# Side-chain substitutions in a minibinder against a mycobacterial aminoglycoside phosphotransferase

The target, an aminoglycoside phosphotransferase from Mycobacteriaceae or possibly one domain of it, had the sequence: MSTTQRISIDDDVAVLTEQLRALRELGRRAQVDDEDIYDLSIRWGTALAGRLRRLVYYHDRGLLGEDAERRFAAVCEELRGVTELVERFGLARPQLPI

The starting design, a minibinder of 94 residues, had the sequence: MEDRKEIIGIVLEWLRGRPSPLENRILARRIVAIFRKKFSGLSEKSIRRLIASLMDAFEAILTYEGKAARKEALEEALDAIFNSHAKYKERRRR

Predicted complex (target, then binder):
Amino acid sequence: MSTTQRISIDDDVAVLTEQLRALRELGRRAQVDDEDIYDLSIRWGTALAGRLRRLVYYHDRGLLGEDAERRFAAVCEELRGVTELVERFGLARPQLPI
Amino acid sequence: MEDRKEIIGIVLEWLRGRPSPLENRILARRIVAIFRKKFSGLSEKSIRRLIASLMDAFEAILTYEGKAARKEALEEALDAIFNSHAKYKERRRR
């Protein structure tokens, strides 16, 4: 018999997904003021430091389950997809596993 | 000693005690108060968002088991905040 504690990634995915939506929305605006970039940059950078880094930490140690790995891979794919926007707004660059 | 280094030391010591969400909010407000001079000129909305972002980062960091991993995550979060603020201030100095 085994007792296994599952690592929940629901909050991590939710936070990162919301930042991706916010970034894409900002990228579609004709005019973007400096405070909007600042607010997004803070949320983006702290979400990477807290939530993405946590996902990578558990991924590297084989502590994510099959569904969590699939969800993590999907988030990484989305993060790679916004590289141009990250550079345009001077945001922190995600550190992703290969 | 830089304010970043002092803040990191305070946060890492406090996180070893596994603080509640309320205690994390108090910590985030305390960190902003320490940096008040550097954060001058921000709207109240931006300050509230900064506090919320810190609280979320601290909540995530509490789940780490490695001390080095927690320190690195905290340093990254603070770097992101300081770099974002420096860019904002630079644009507004013109």
């Amino acid at each position: 018999m085994s007792t296994t504690q599952r690592i929940s990634i629901d909050d991590d995915v939710a936070v990162l997904t919301e930042q991706l939506r916010a970034l894409r929305e900002l990228g579609r605006r004709a005019q973007v003021d400096d405070e909007d970039i600042y607010d997004l940059s803070i949320r983006w950078g702290t979400a990477l430091a807290g939530r993405l880094r946590r996902l990578v930490y558990y991924h590297d140690r084989g502590l994510l389950g099959e569904d969590a790995e699939r969800r993590f891979a999907a988030v990484c794919e989305e993060l790679r997809g916004v590289t141009e926007l990250v550079e345009r707004f001077g945001l922190a660059r995600p550190q992703l596993p290969i | 000693m830089e304010d970043r280094k002092e803040i990191i030391g305070i946060v890492l010591e406090w996180l070893r005690g596994r603080p509640s969400p309320l205690e994390n909010r108090i910590l985030a407000r305390r960190i902003v108060a320490i940096f008040r001079k550097k954060f001058s000129g921000l709207s109240e909305k931006s300050i509230r968002r900064l506090i919320a972002s810190l609280m979320d980062a601290f909540e995530a960091i509490l789940t780490y088991e490695g001390k080095a991993a927690r320190k690195e995550a905290l340093e990254e979060a603070l770097d992101a905040i300081f770099n974002s603020h420096a860019k904002y201030k630079e644009r507004r100095r013109r």

The site was largely helical. It ran from an acidic end (target D34, E35 and D39), through an uncharged middle (target Y38, I42, G45, T46, A49 and G50), to a basic end (target R51, R53 and R54). The binder covered it with helices 3 and 4 and the adjoining loops. Below, target residues are marked as such, and all others belong to the binder. All structures and binding effects were computed, not measured, and may be mistaken.

## 1. D56Q+E59W

The D56Q+E59W mutant was dropped, as it was predicted to bind worse than the starting design. Both acidic residues, on helix 3, had formed salt bridges with target R51. Q56 only grazed target V15 and R51, and W59 found no lasting partner. Removing both charges beside the arginine may have been costly, although the effects of the two substitutions were not separated.

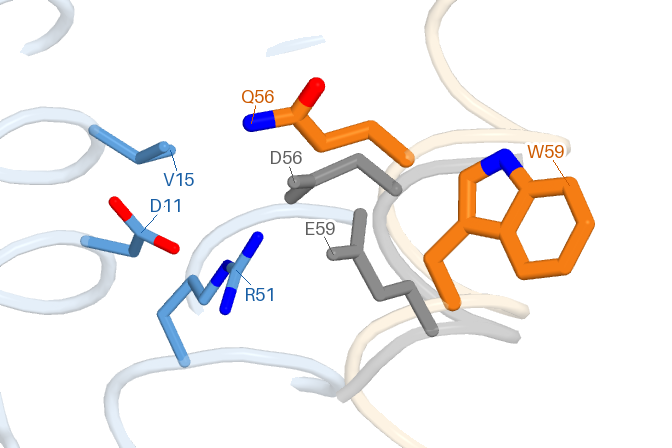
D56Q+E59W beside target D11, V15 and R51, with old side chains in gray, new ones in orange and target residues in blue. These views use one predicted model apiece and draw its polar contacts as dashes; only those that persist from model to model count as bonds in the text.

## 2. S53E+A80S

S53E+A80S was a predicted loss for binding. On helix 3, S53 had rested against target T46; the longer glutamate hydrogen-bonded to it and also reached target I42 and R43. On helix 4, S80 lay against target G45 as alanine had. Salt bridges from R49 to target D39 and from E59 to target R51 disappeared, so the new contacts may have come at the expense of neighbouring ones.

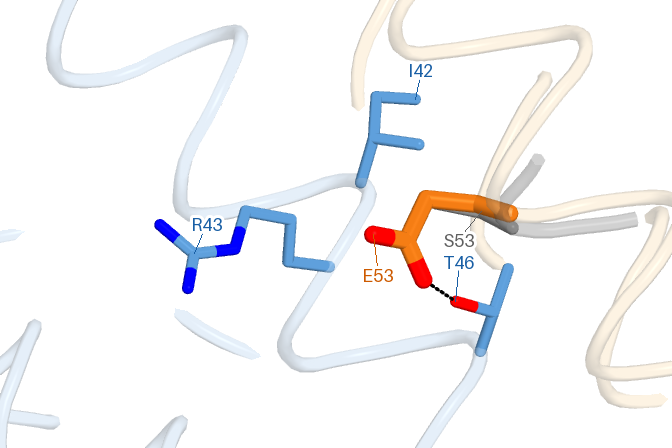
S53E with target I42, R43 and T46.

## 3. A69V

In the model, the A69V mutant looked like neither a better nor a worse binder than the starting design. Valine on helix 4 settled against target Y57, which alanine had scarcely reached. Y64 also met that ring, and K45 paired with target D36. However, Y64 left target R53 and T63 lost its backbone hydrogen bond to target Y58, possibly offsetting these additions.

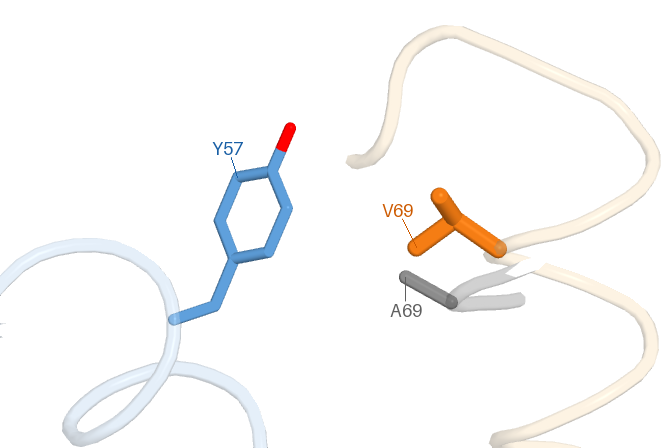
A69V beside target Y57.

## 4. E72Q+H85L

The E72Q+H85L mutant was set aside, with weaker predicted binding. On helix 4, the salt bridge from E72 to target R53 gave way to a hydrogen bond and packing, while L85 retained the histidine's contact with target Y38. Elsewhere, L42 parted from target Y38 and S46 lost its hydrogen bond to target D39. The missing charge was a plausible cause, but H85L could also have contributed.

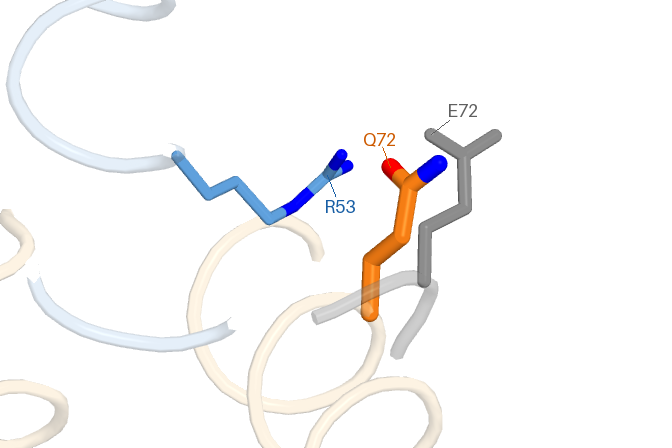
E72Q facing target R53.

## 5. L50Y+E65K

L50Y+E65K was a loss for computed binding. Tyrosine on helix 3 covered target I42, as leucine had, without gaining a partner. In the loop between helices 3 and 4, K65 gave up the glutamate's faint contact with target Y57. S46 also lost its hydrogen bond to target E35. Either extra bulk or positive charge near the basic end may have been unfavourable.

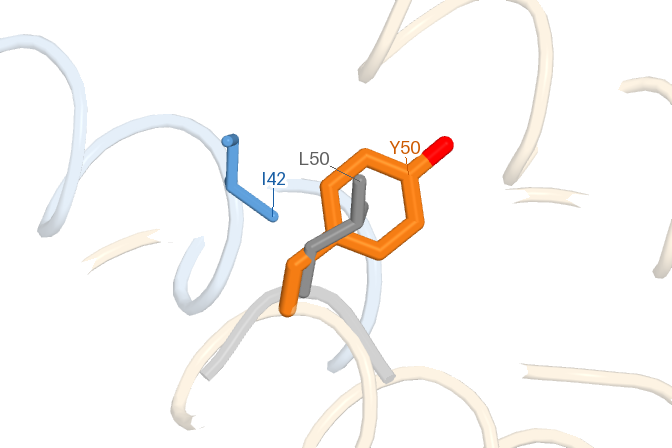
L50Y next to target I42.

## 6. E65F+E76I

The E65F+E76I mutant looked, by prediction, like a worse binder than the starting design. Loop residue F65 made fuller contact with target Y57. On helix 4, isoleucine still touched target R53, but lost the glutamate's salt bridge to it and its packing against target A49. The added nonpolar contact probably could not make up for the charge pair.

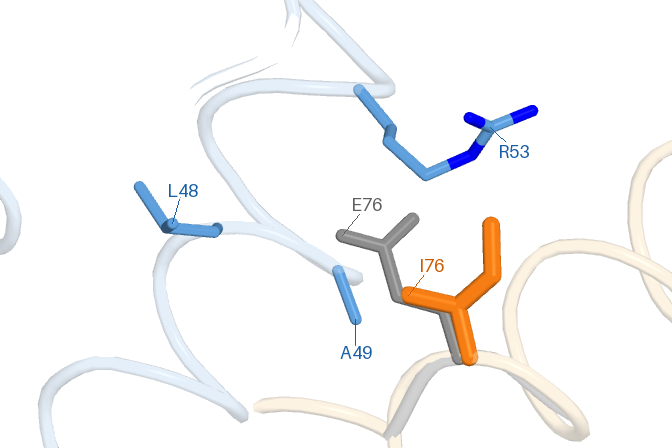
E76I among target L48, A49 and R53.

## 7. S43K+T63L

The S43K+T63L mutant brought no predicted gain and no loss. In the loop before helix 3, lysine replaced the serine's hydrogen bond to target E35 with a salt bridge and packing. At the far end of that helix, L63 could not form the threonine's hydrogen bond to target R54, but still lay against it and kept the backbone bond to target Y58. Both changes may have been harmless, or they may have cancelled.

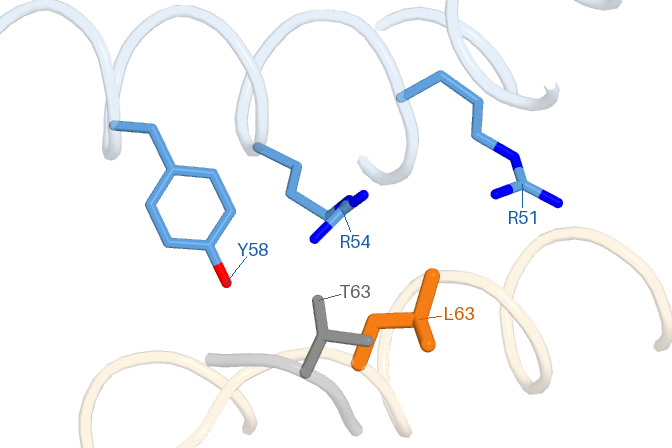
T63L with target R51, R54 and Y58.

## 8. L50W+A77S

L50W+A77S was a modelled loss for binding. Tryptophan reached target Y38 as well as I42, while position 77 on helix 4 remained only marginally in contact. S53 came away from target T46, and Y88 from target E35. Together with mutant 5, this suggested that a large ring at position 50 disturbed the surrounding fit, though neither aromatic residue was tested alone.

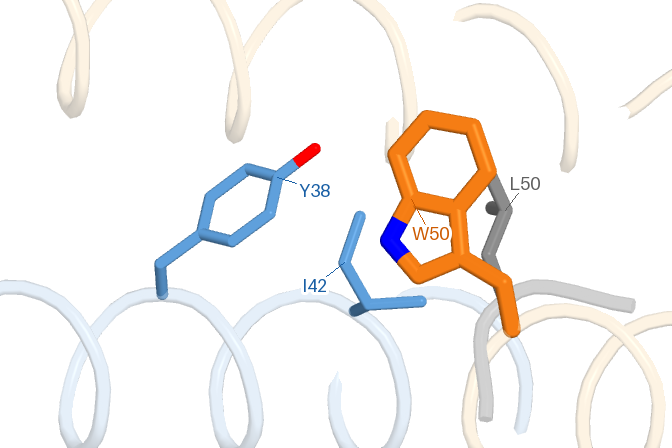
L50W beside target Y38 and I42.

## 9. A60Q

The A60Q mutant looked no better and no worse than the starting design in predicted binding. Glutamine on helix 3 preserved the alanine's packing against target G50 and R51 and added a hydrogen bond to the arginine. E59 meanwhile lost its salt bridge to that arginine, and T63 its backbone bond to target Y58, in what seemed an even exchange.

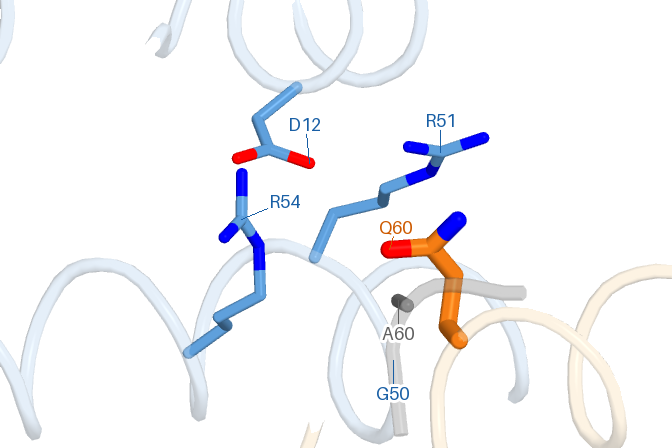
A60Q with target D12, G50, R51 and R54.

## 10. S46F

The S46F mutant showed neither gain nor loss in computed binding. Near the start of helix 3, serine had hydrogen-bonded to target E35 and D39 and touched target Y38. Phenylalanine instead lay across target Y38 and I42, which lost their contacts with L42 and L50, respectively. The bond from S43 to target E35 also went. The ring apparently supplied about as much as it displaced.

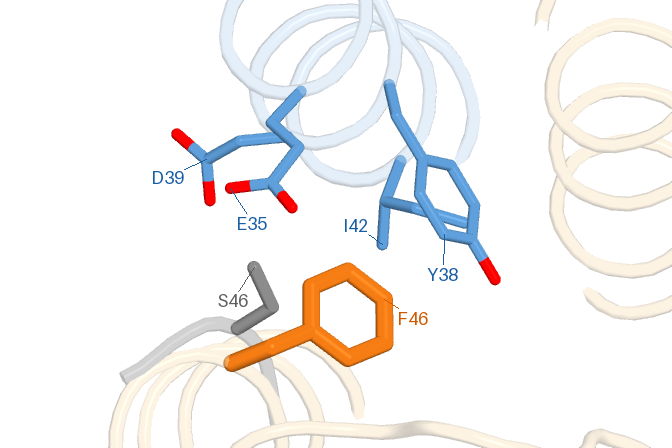
S46F among target E35, Y38, D39 and I42.

## 11. R49Q

The R49Q mutant was kept, as it was predicted to bind better, and became the best design so far. Arginine on helix 3 had formed a salt bridge with target D39, whereas glutamine packed against target R43 and hydrogen-bonded to it. With both an acid and a base within reach, this position may have suited a neutral amide, which can bond to either without charge repulsion.

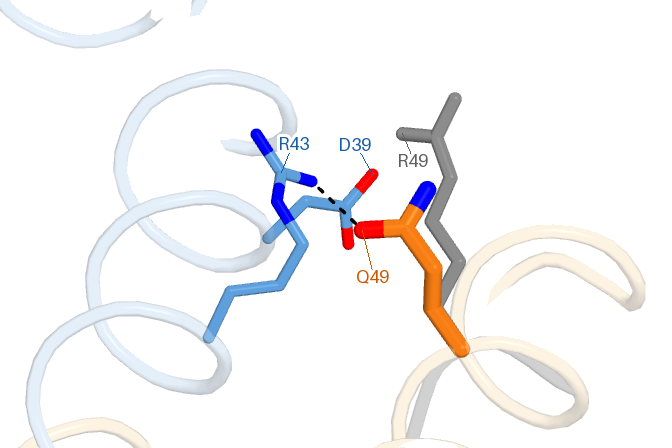
R49Q with target D39 and R43.

## 12. S43D+E72Q

S43D+E72Q was a large predicted loss for binding relative to the R49Q design. D43 held no stable contact where serine had bonded to target E35, and S46 lost its bond to that glutamate too. Q72 again offered target R53 a hydrogen bond in place of a salt bridge. Charge complementarity had probably suffered at both ends of the site.

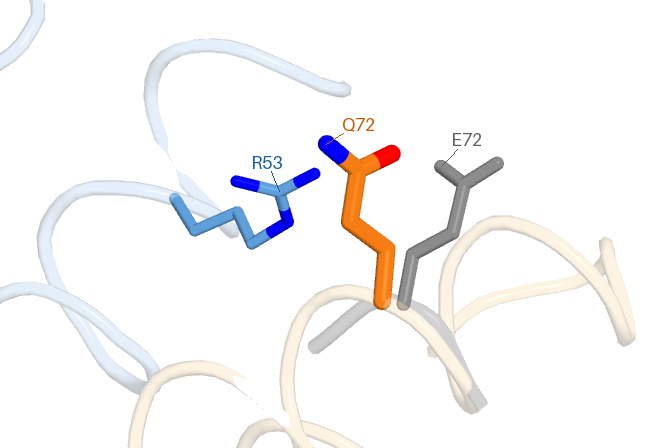
E72Q beside target R53.

## 13. S43D

Taken alone, S43D looked like a worse binder in the model than the best design so far. Positions 43 and 46 again lost their hydrogen bonds to target E35, although Y88 acquired one. Repulsion between carboxylates was the likely explanation, consistent with the tolerance of lysine here in mutant 7. The decline was smaller than in mutant 12, implying that E72Q had added a cost of its own.

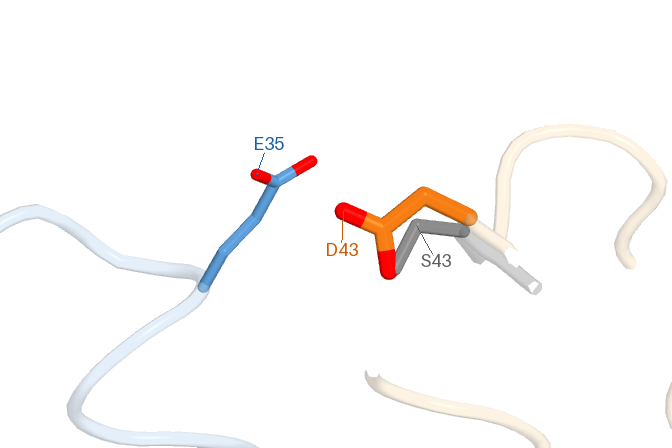
S43D beside target E35.

## 14. D56N

D56N was predicted to be binding-neutral. Asparagine, similar in size to aspartate but uncharged, replaced the salt bridge to target R51 with a hydrogen bond. A short polar side chain therefore seemed sufficient here. The loss in mutant 1 more probably reflected the poorer contact made by glutamine, the E59W substitution, or the removal of both charges together.

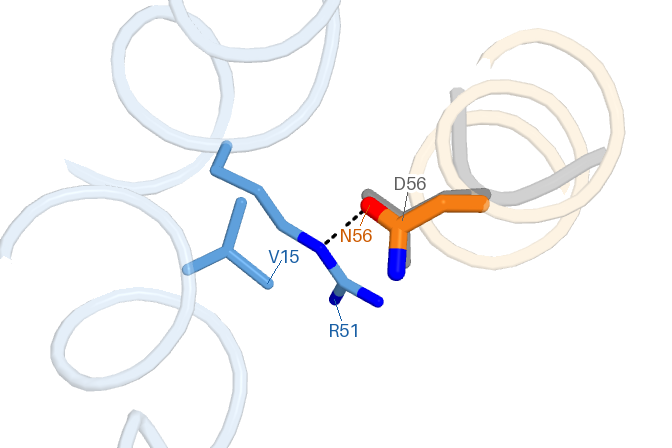
D56N with target V15 and R51.

## 15. K87F+R91L

The K87F+R91L mutant looked, by prediction, like a far worse binder than the best design so far. Near the end of helix 4, K87 had hydrogen-bonded to the backbone of target G90, while R91 had paired with target D34 and lain against target I37. F87 merely brushed target I37 and F89, and L91 kept only packing against the aspartate. Neither nonpolar side chain could replace the polar links, which probably secured this end of the helix; their individual shares remained unknown.

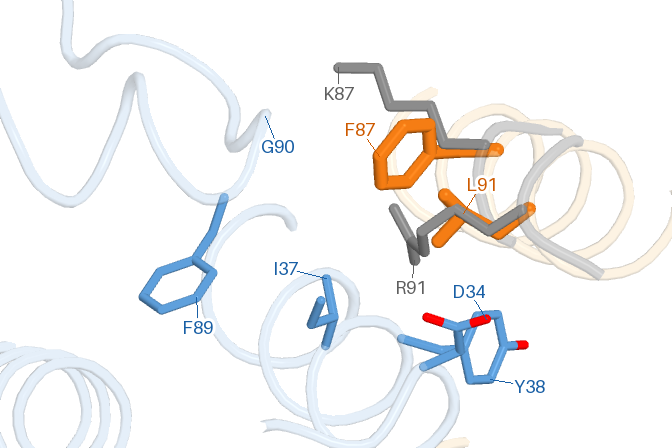
K87F+R91L with target D34, I37, Y38, F89 and G90.

## 16. K45R+L54F

The K45R+L54F mutant was retained for its stronger predicted binding, and both substitutions joined R49Q in the best design so far. On helix 3, K45 had lacked a stable partner, whereas arginine formed salt bridges with target E35, D36 and D39. Its broad guanidinium group probably suited this acidic cluster. Position 54, on the same helix, made no persistent target contact before or after, but an effect of phenylalanine within the binder could not be excluded.

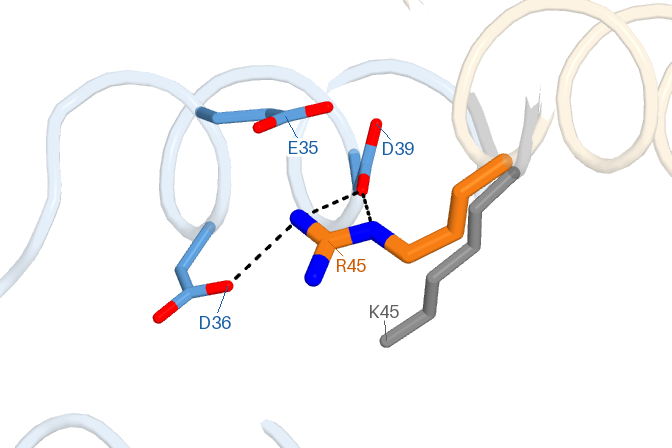
K45R facing target E35, D36 and D39.

## 17. L50T+Y64I

L50T+Y64I was neutral for modelled binding. Threonine stayed against target I42 and added a hydrogen bond to target Y38, although I81 and S84 lost contact with target I42. In the loop, I64 retained packing against target R54 and Y57, but not the tyrosine's contact with target R53 or its bond to the target R54 backbone. A smaller residue at position 50 was thus tolerated, at least in this pairing.

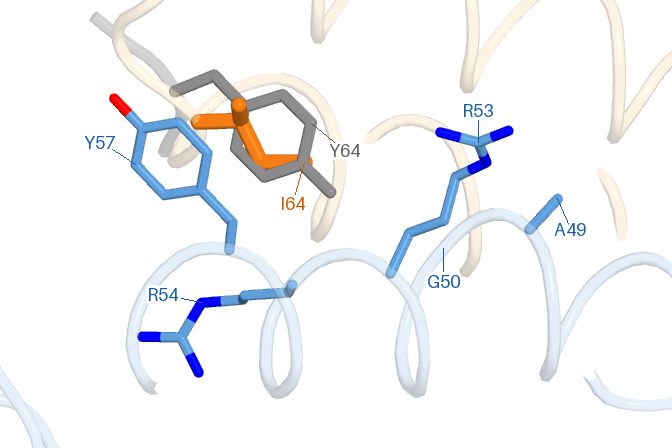
Y64I with target A49, G50, R53, R54 and Y57.

## 18. E65P+A80V

The E65P+A80V mutant looked like neither a stronger nor a weaker predicted binder than the best design so far. Proline in the loop rested against target Y57, which glutamate had only skimmed, and valine took over the alanine's contact with target G45. The lack of a side chain on that glycine presumably left room for valine, but the added nonpolar surface brought no evident benefit.

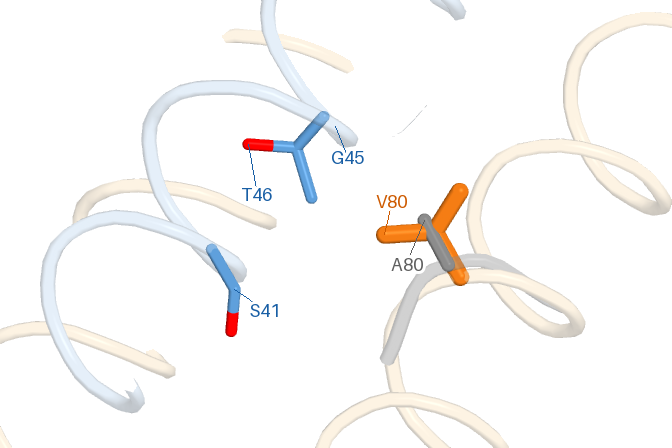
A80V with target S41, G45 and T46.

## 19. Y64I

The Y64I mutant gave no gain and no loss in predicted binding. Isoleucine again kept the packing against target R54 and Y57 without the hydrogen bond to the backbone, and E76 moved against target R53. Nonpolar contact seemed adequate at this loop position. Comparison with mutant 17 suggested that L50T had also had little effect.

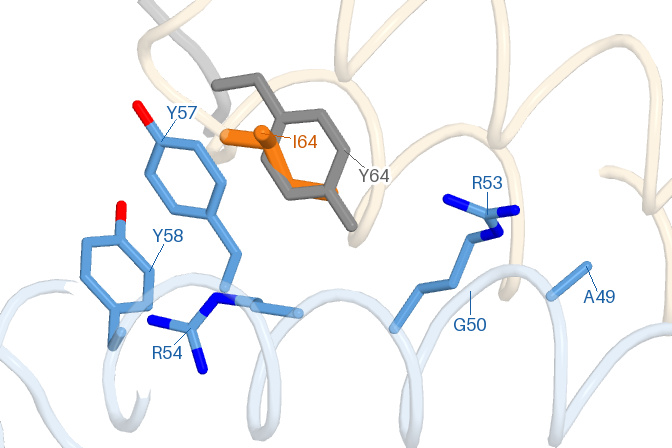
Y64I among target A49, G50, R53, R54, Y57 and Y58.

## The final design and the preferences of the site

The best design overall carried K45R+R49Q+L54F. It was predicted to bind better than the starting design, and its interface was modelled with confidence.

Its sequence was: MEDRKEIIGIVLEWLRGRPSPLENRILARRIVAIFRKKFSGLSERSIRQLIASFMDAFEAILTYEGKAARKEALEEALDAIFNSHAKYKERRRR

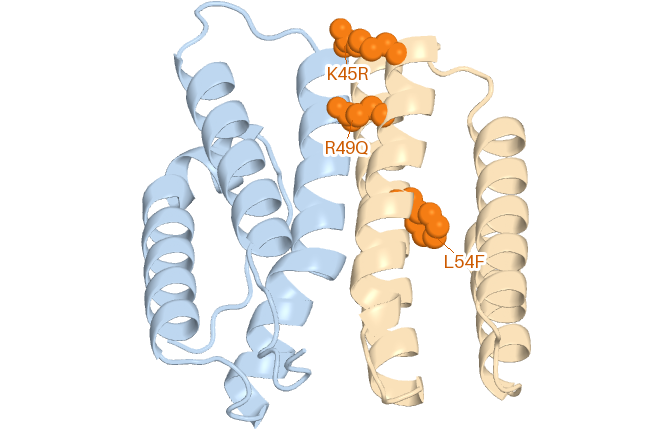
The whole final complex, with the target in pale blue, the binder in pale orange and side chains that differ from the start as orange spheres.

At the acidic end, the predictions favoured basic side chains and hydrogen-bond donors. These included R45, introduced together with F54, against target E35, D36 and D39, and K87 and R91 against target G90 and D34, respectively. Position 49, within reach of target R43, was better served by glutamine than by arginine. Aspartate at position 43 was disfavoured, and nonpolar replacement of both K87 and R91 strongly so.

In the middle, L50, S53, A60, A80, I81, S84 and Y88 supplied the packing. Enlarging side chains there brought no predicted benefit. Position 50 accepted leucine or threonine, whereas both mutants with an aromatic residue there fared worse, as did the one with glutamate at position 53, though each carried a second substitution.

At the basic end, the predictions favoured keeping the acidic E72 and E76 against target R53, with the evidence for E76 resting on a double mutant. Position 56 accepted aspartate or asparagine opposite target R51, and position 64 tyrosine or isoleucine, but replacing both D56 and E59 was unfavourable. Overall, the predictions favoured a binder with a compact centre and charges matched to each end of the site, and disfavoured trading those charge pairs for nonpolar bulk.